Biochemist: How does a binder grip a surface where acidic side chains lie among hydrophobic patches, so that covering one risks burying the other? That is the problem this GNAT family acetyltransferase from Viridibacillus poses for a 93-residue minibinder.

The target: MNWFGKLNEYFPVEEMKSRQHIELLLKDKIDIYKKVEDEKYVLIYVDHTDFIFVDYLYVSLTARGEGLGGKILEHLKGNGKPILLEVESLAQAEDDTEKRLRFYKRHHFNLATQICYCRHHVKTGEPLKMDIHYWAPTGVAEEEILGQMKWVYENIHAYKDEFLYGAKYEPTDNVLFMTKK

The starting binder: MSEKAREAERLARILRKVMRIVAESGDTIFDEIIDMAINVAARLLELARSGDEEDEELRDDRLDMLRRRVRRFIRLFARNPKVAEAIRRVARE

Co-folded model of the target and the binder:
Amino acid sequence: MNWFGKLNEYFPVEEMKSRQHIELLLKDKIDIYKKVEDEKYVLIYVDHTDFIFVDYLYVSLTARGEGLGGKILEHLKGNGKPILLEVESLAQAEDDTEKRLRFYKRHHFNLATQICYCRHHVKTGEPLKMDIHYWAPTGVAEEEILGQMKWVYENIHAYKDEFLYGAKYEPTDNVLFMTKK
Amino acid sequence: MSEKAREAERLARILRKVMRIVAESGDTIFDEIIDMAINVAARLLELARSGDEEDEELRDDRLDMLRRRVRRFIRLFARNPKVAEAIRRVARE
């Protein structure tokens, strides 16, 4: 089964970019949007100068008992810059989301508690409340995390939205913002 | 075939019927996700029909995961009222 089929098995449809979207990013943003695939895992990530964003990390069920996901995350930490990722909020979650949250917590990722992130599927309007989790080699302000996630939203998630979907993604500031003080 | 596998096969067949209804509706909102739904339904059917395997516990976990994915697609397609009515008819069959 190809890498896209593996992702379809694991990730809810609301979190999935179309195949064309991912392929276009891999082609047009080859220097920063990267895919590593193996028999037991698929990793798709943004290697930005200032941070890493993990778009998709799939590890086969057989390989999860071997700690492969943890090894991949520890390898990414070796780059010495913040690592960001999105997880669907537990309010919308199925059993798999809770397992993913425990995994990231074991690997010392923190929940960004001061950031609100709610978007809608560009075609169907399905709401998707997301939590941002991050790891950093040193302390980092959530305002910095917010700016990095805004970059990801604008340049990765909304990339060529009209061409890909015939519709525009919501304005960034409506989707990503700091919670009230 | 286990009871879990029979339920998985039924659910995959329901999703296939729903996708046909969506395709016949002419509604293009779902165009970008139809391929994903096709992949997941096909994979669920394949796994449900594979029979006994050495990794029976892992197979059951994969069936559970794929059934959750299929249910997610059905809920998404049901956001369209015309499709939702058709889904309710198909589910009663």

Structural biologist: Binder helices 2 and 3 face that surface. All structures and outcomes here are predicted rather than measured, and real binding may differ.

Biochemist: Does the binder substitution I33Y compromise binding relative to the start?

Structural biologist: Yes, severely, the prediction says. I33, on helix 2, rests against target V13, and with tyrosine no reliable complex emerges. The large, polar-tipped ring probably doesn't fit there.

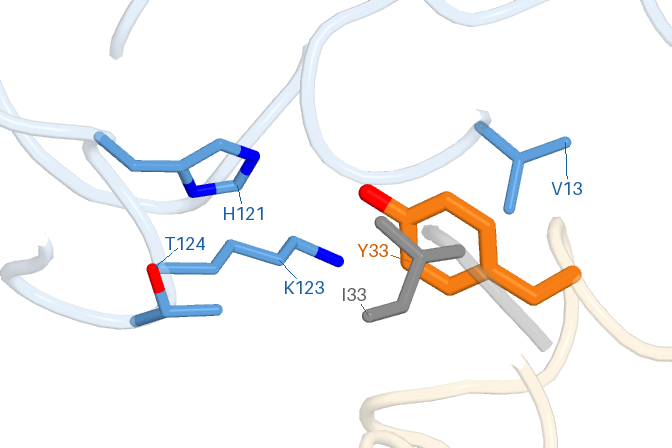
I33Y near target V13, H121, K123 and T124, with the old side chain gray, the new one orange and target residues blue. Throughout, dashed lines are the polar contacts of just the one model drawn; a bond that most other predictions lack is treated as absent in the text.

Biochemist: Tell me if D35E compromises binding.

Structural biologist: It doesn't; predicted binding is far stronger. D35, on helix 2, has no steady partner, whereas glutamate lies against target F4 and forms a salt bridge with target R19. The extra methylene seems to bring the same charge within reach. Nearby, binder N39 gains contact with target G5. This becomes the working design, our reference for the next step.

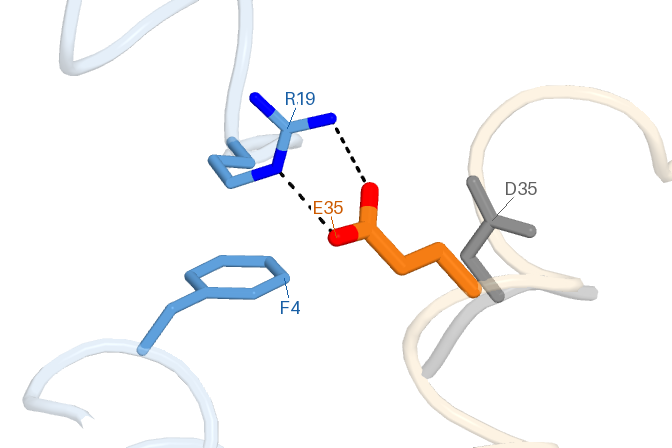
D35E with target F4 and R19.

Biochemist: Does R68D give the target a stronger partner than the working design?

Structural biologist: No, a weaker one is predicted. R68, on helix 3, pairs with target D96. Aspartate gives up that salt bridge and puts negative charge near target E94 and D95, which probably repel it.

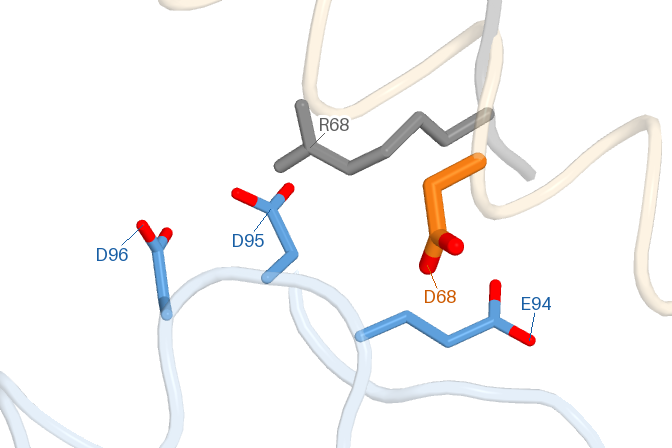
R68D with target E94, D95 and D96.

Biochemist: How does R43N compare with the working design?

Structural biologist: It is expected to outperform it. R43, on helix 2, touches target M1 and forms a salt bridge with target E9. Asparagine keeps the M1 contact and hydrogen-bonds to E9 and the backbone of target G5. A short amide may suit this close approach better than a long, flexible cation. The working design now carries D35E and R43N.

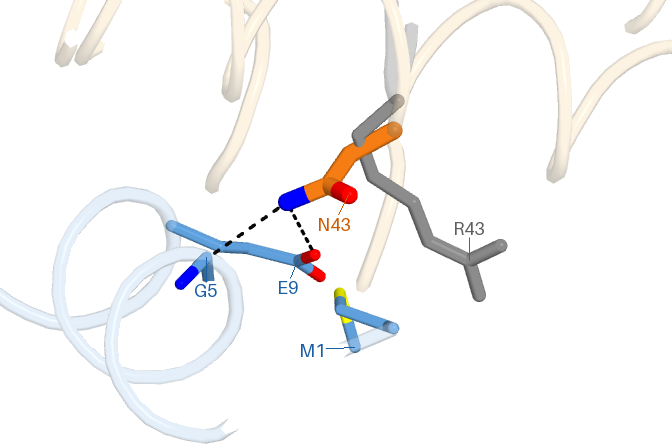
R43N with target M1, G5 and E9.

Biochemist: Where does M36F belong: stronger binder, weaker binder or no change?

Structural biologist: A much weaker binder, by prediction. M36, on helix 2, nestles among target F4, N8 and M16, and the variant has no dependable placement. Methionine can presumably bend into a space that a rigid ring cannot.

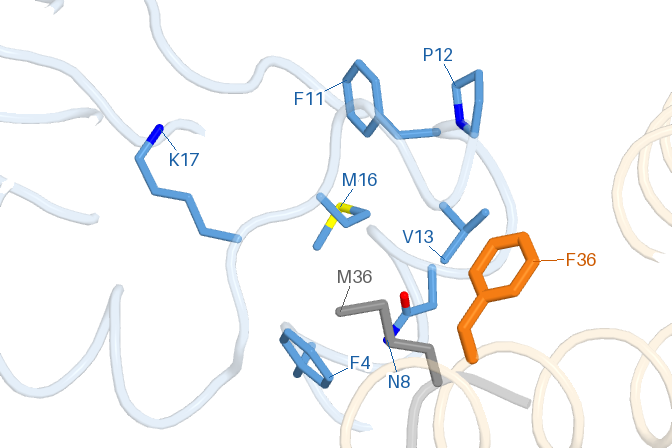
M36F amid target residues including F4, N8 and M16.

Biochemist: Is the binder improved by L58M?

Structural biologist: It appears not; modelled binding worsens sharply. L58, on helix 3, meets target L61, and methionine leaves the docking uncertain. Leucine's branched shape may matter, though that contact hardly explains so large a loss.

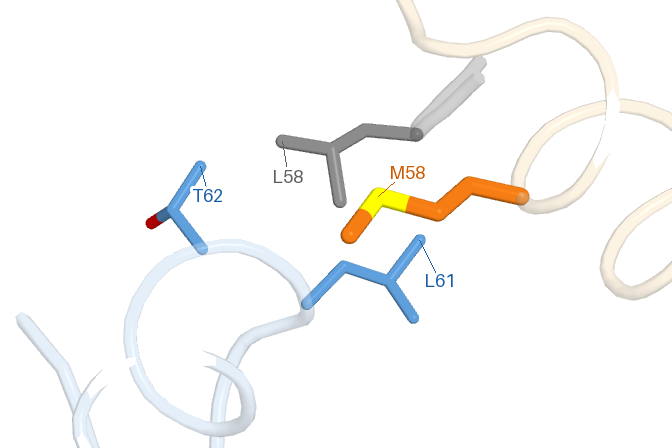
L58M with target L61 and T62.

Biochemist: Does N39M compromise binding relative to the working design?

Structural biologist: Yes, a large loss is predicted. N39, on helix 2, sits against target G5 and N8 and hydrogen-bonds to the latter. Methionine cannot replace the amide's bond, which may be why no convincing complex forms.

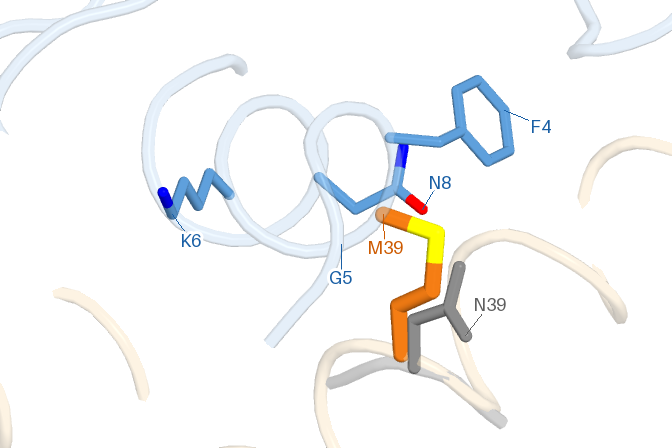
N39M laid onto the earlier design's pose, with target F4, G5, K6 and N8.

Biochemist: Tell me if R68G compromises binding.

Structural biologist: No, predicted binding is intact. In the current working design, R68 only grazes target E94 and D95, and glycine grazes E94. Arginine thus looks dispensable, suggesting that aspartate's trouble is its negative charge. With nothing gained overall, R68 stays.

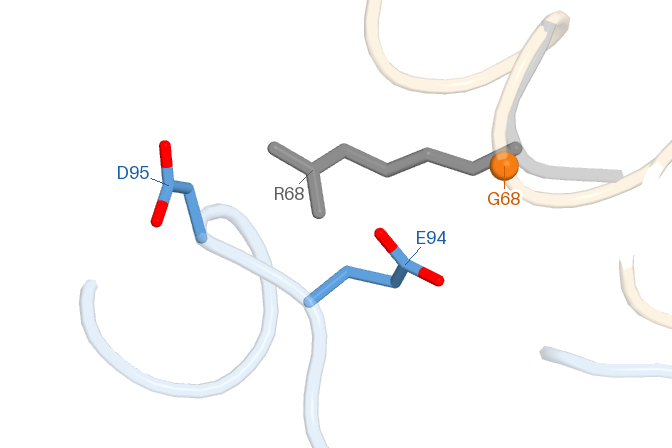
R68G with target E94 and D95.

Biochemist: Would R69S give the target a stronger partner?

Structural biologist: No, a far weaker one is expected. From helix 3, R69 hydrogen-bonds to the target backbone at E9 and Y10, lies along target E9, F11 and P12, and pairs with target D96. Serine is probably too short for that network, and the variant finds no clear seat.

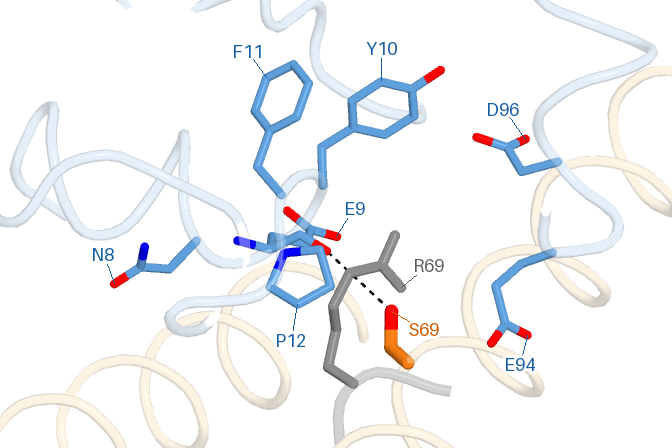
R69S with target residues including E9, Y10, F11, P12 and D96.

Biochemist: Evaluate I29Q against the working design.

Structural biologist: It is predicted to underperform badly. I29, on helix 2, leans on target K123 and T124; with glutamine, the arrangement becomes unreliable. Even polar residues offer carbon surfaces, which isoleucine probably covers better than an amide does.

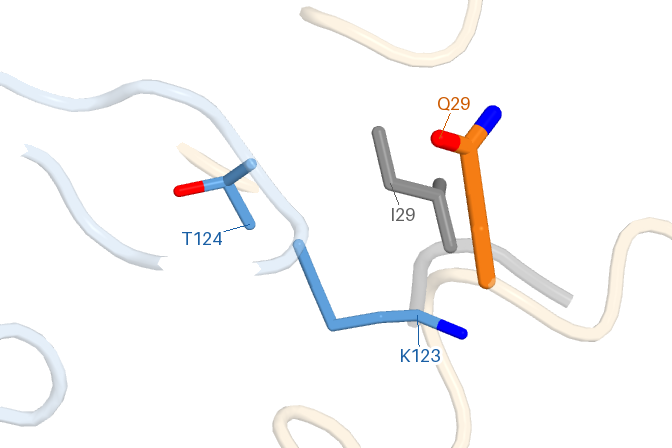
I29Q laid onto the earlier design's pose, with target K123 and T124.

Biochemist: Sort R62Y: stronger, weaker or unchanged?

Structural biologist: Far weaker, as modelled. R62, on helix 3, touches target L61 and E9 and forms a salt bridge with the glutamate. Tyrosine yields no trustworthy complex, plausibly because it lacks both the charge and the flexible stem.

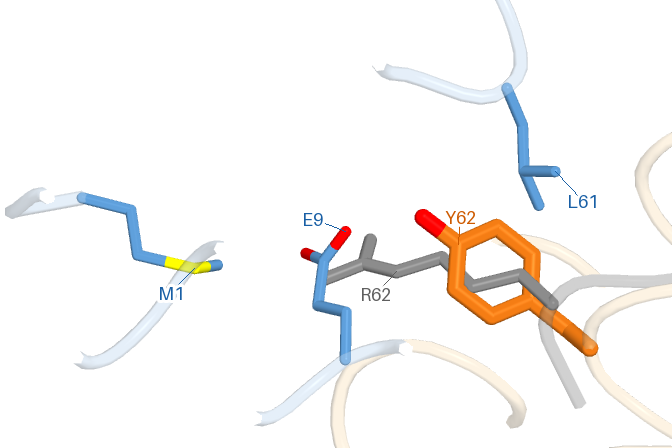
R62Y with target M1, E9 and L61.

Biochemist: Is the binder improved by L66I?

Structural biologist: It appears not; computed binding worsens. Either side chain on helix 3 touches target E9, so the contacts don't explain it. Isoleucine's branching next to the backbone may suit the helix less well.

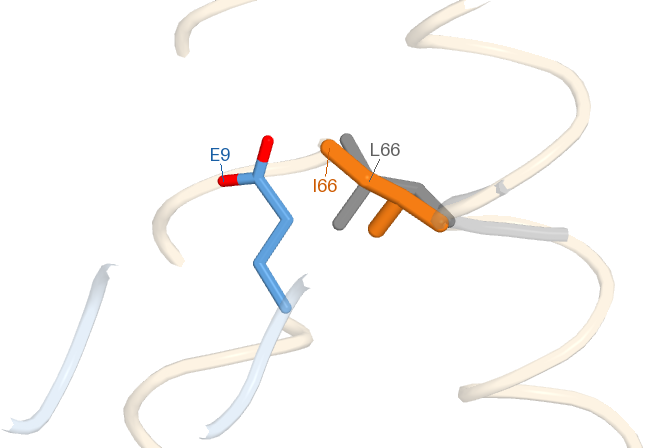
L66I with target E9.

Biochemist: Does L76R compromise binding?

Structural biologist: Yes, heavily, in the prediction. L76, on helix 3, rests on target V13 and E126. Despite the acids nearby, arginine leaves the binder's position unresolved, perhaps because V13 needs a compact, nonpolar neighbor.

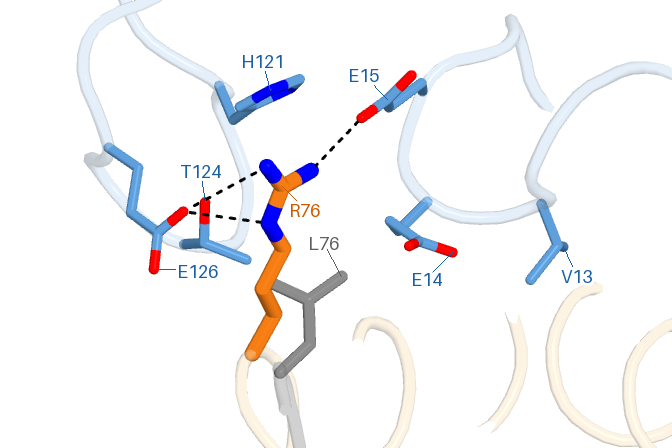
L76R with target residues including V13, E14 and E126.

Biochemist: Tell me whether binding suffers with D61W.

Structural biologist: No, it is expected to stay about the same. D61, on helix 3, just brushes target L61, while tryptophan spreads over target Y10, Y58 and L61. However, binder I29 loses target T124 and binder M65 loses target E9, possibly offsetting the gain. The substitution isn't kept.

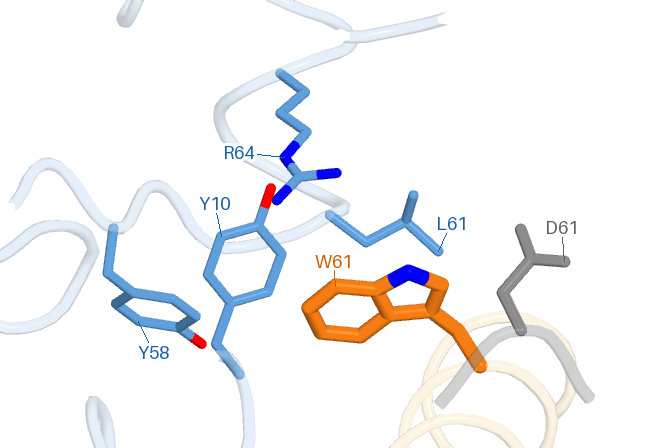
D61W with target Y10, Y58, L61 and R64.

Biochemist: Does A37L make a stronger partner for the target?

Structural biologist: No, a much weaker one, by prediction. A37, on helix 2, has no steady target contact, yet leucine leaves no credible docking. Interface contacts can't account for that; the added bulk may disturb the binder's own packing.

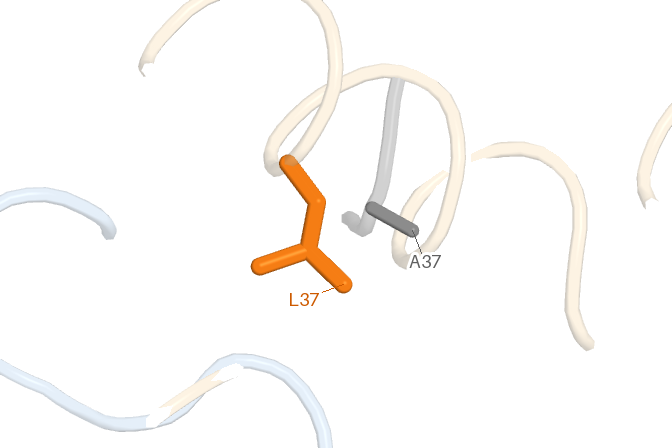
A37L, with no target residue close enough to draw.

Biochemist: How does D64G fare against the working design?

Structural biologist: It probably matches it, going by the prediction. Neither residue at this helix 3 position steadily engages the target, which may explain the tolerance. The working design keeps D64.

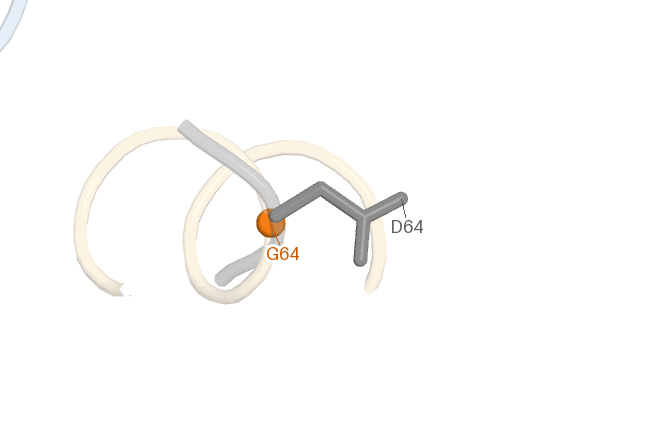
D64G, with no target residue close enough to draw.

Biochemist: Is E46R stronger, weaker or no different?

Structural biologist: Weaker, as computed. Both side chains merely skim target M1 from helix 2, but with arginine, binder N43 loses its M1 contact and binder I29 loses target K123 and T124. The charge reversal may shift how the helix sits.

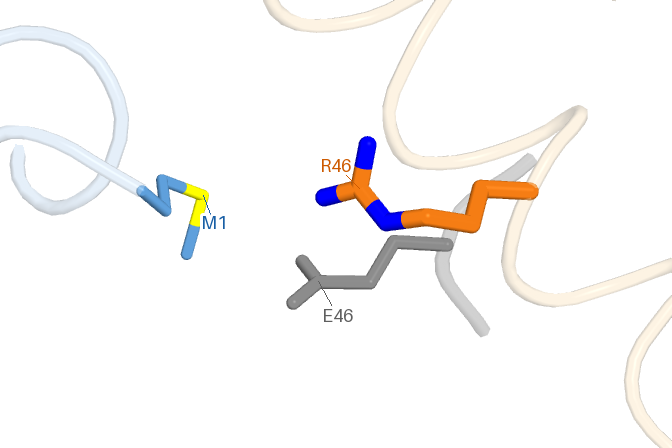
E46R with target M1.

Biochemist: Is the binder improved by V40Q?

Structural biologist: It appears not; predicted binding falls steeply. V40, on helix 2, fits against target N8, and glutamine gives no well-defined complex. A longer, polar side chain probably crowds that spot.

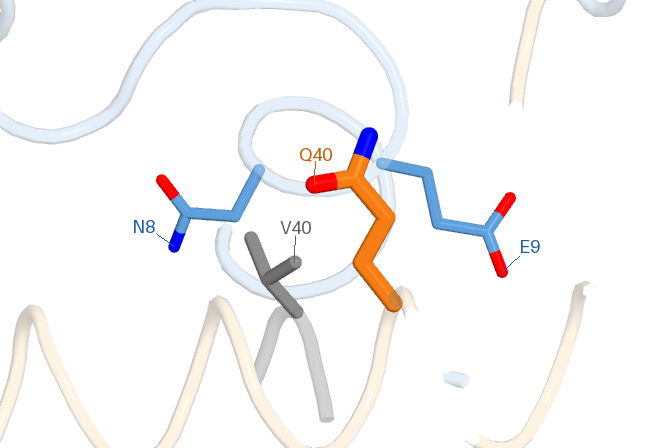
V40Q with target N8 and E9.

Biochemist: Which design ranks best overall?

Structural biologist: The one carrying D35E and R43N, which has a confidently modelled interface and is predicted to bind far better than the start.

Its sequence: MSEKAREAERLARILRKVMRIVAESGDTIFDEIIEMAINVAANLLELARSGDEEDEELRDDRLDMLRRRVRRFIRLFARNPKVAEAIRRVARE

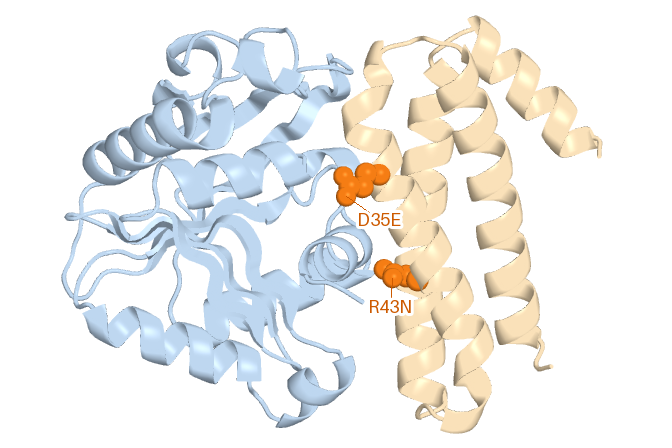
The final complex, with the target pale blue, the binder pale orange and the side chains changed by D35E and R43N as orange spheres.

Biochemist: So what does this target want from a binder?

Structural biologist: The predictions favor polar side chains of well-matched length. On helix 2, that means E35 reaching target R19, N39 bonding to target N8, and N43 bonding to target G5 and E9. On helix 3, it means R62 pairing with target E9, and R69 linking the target backbone and target D96. Binder R72, R75 and R79 also meet target acids, though no step tests them.

Among these, the predictions prefer closely fitting nonpolar residues at binder I29, I33, M36, V40, L58, L66 and L76, with alanine at 37. They disfavor aromatic rings at 33 and 36, glutamine at 29 and 40, arginine at 46 and 76, and negative charge at 68, and even conservative swaps at 58 and 66 carry a cost. Binder positions 61 and 64 look more forgiving, but covering more of the target does not by itself improve predicted binding.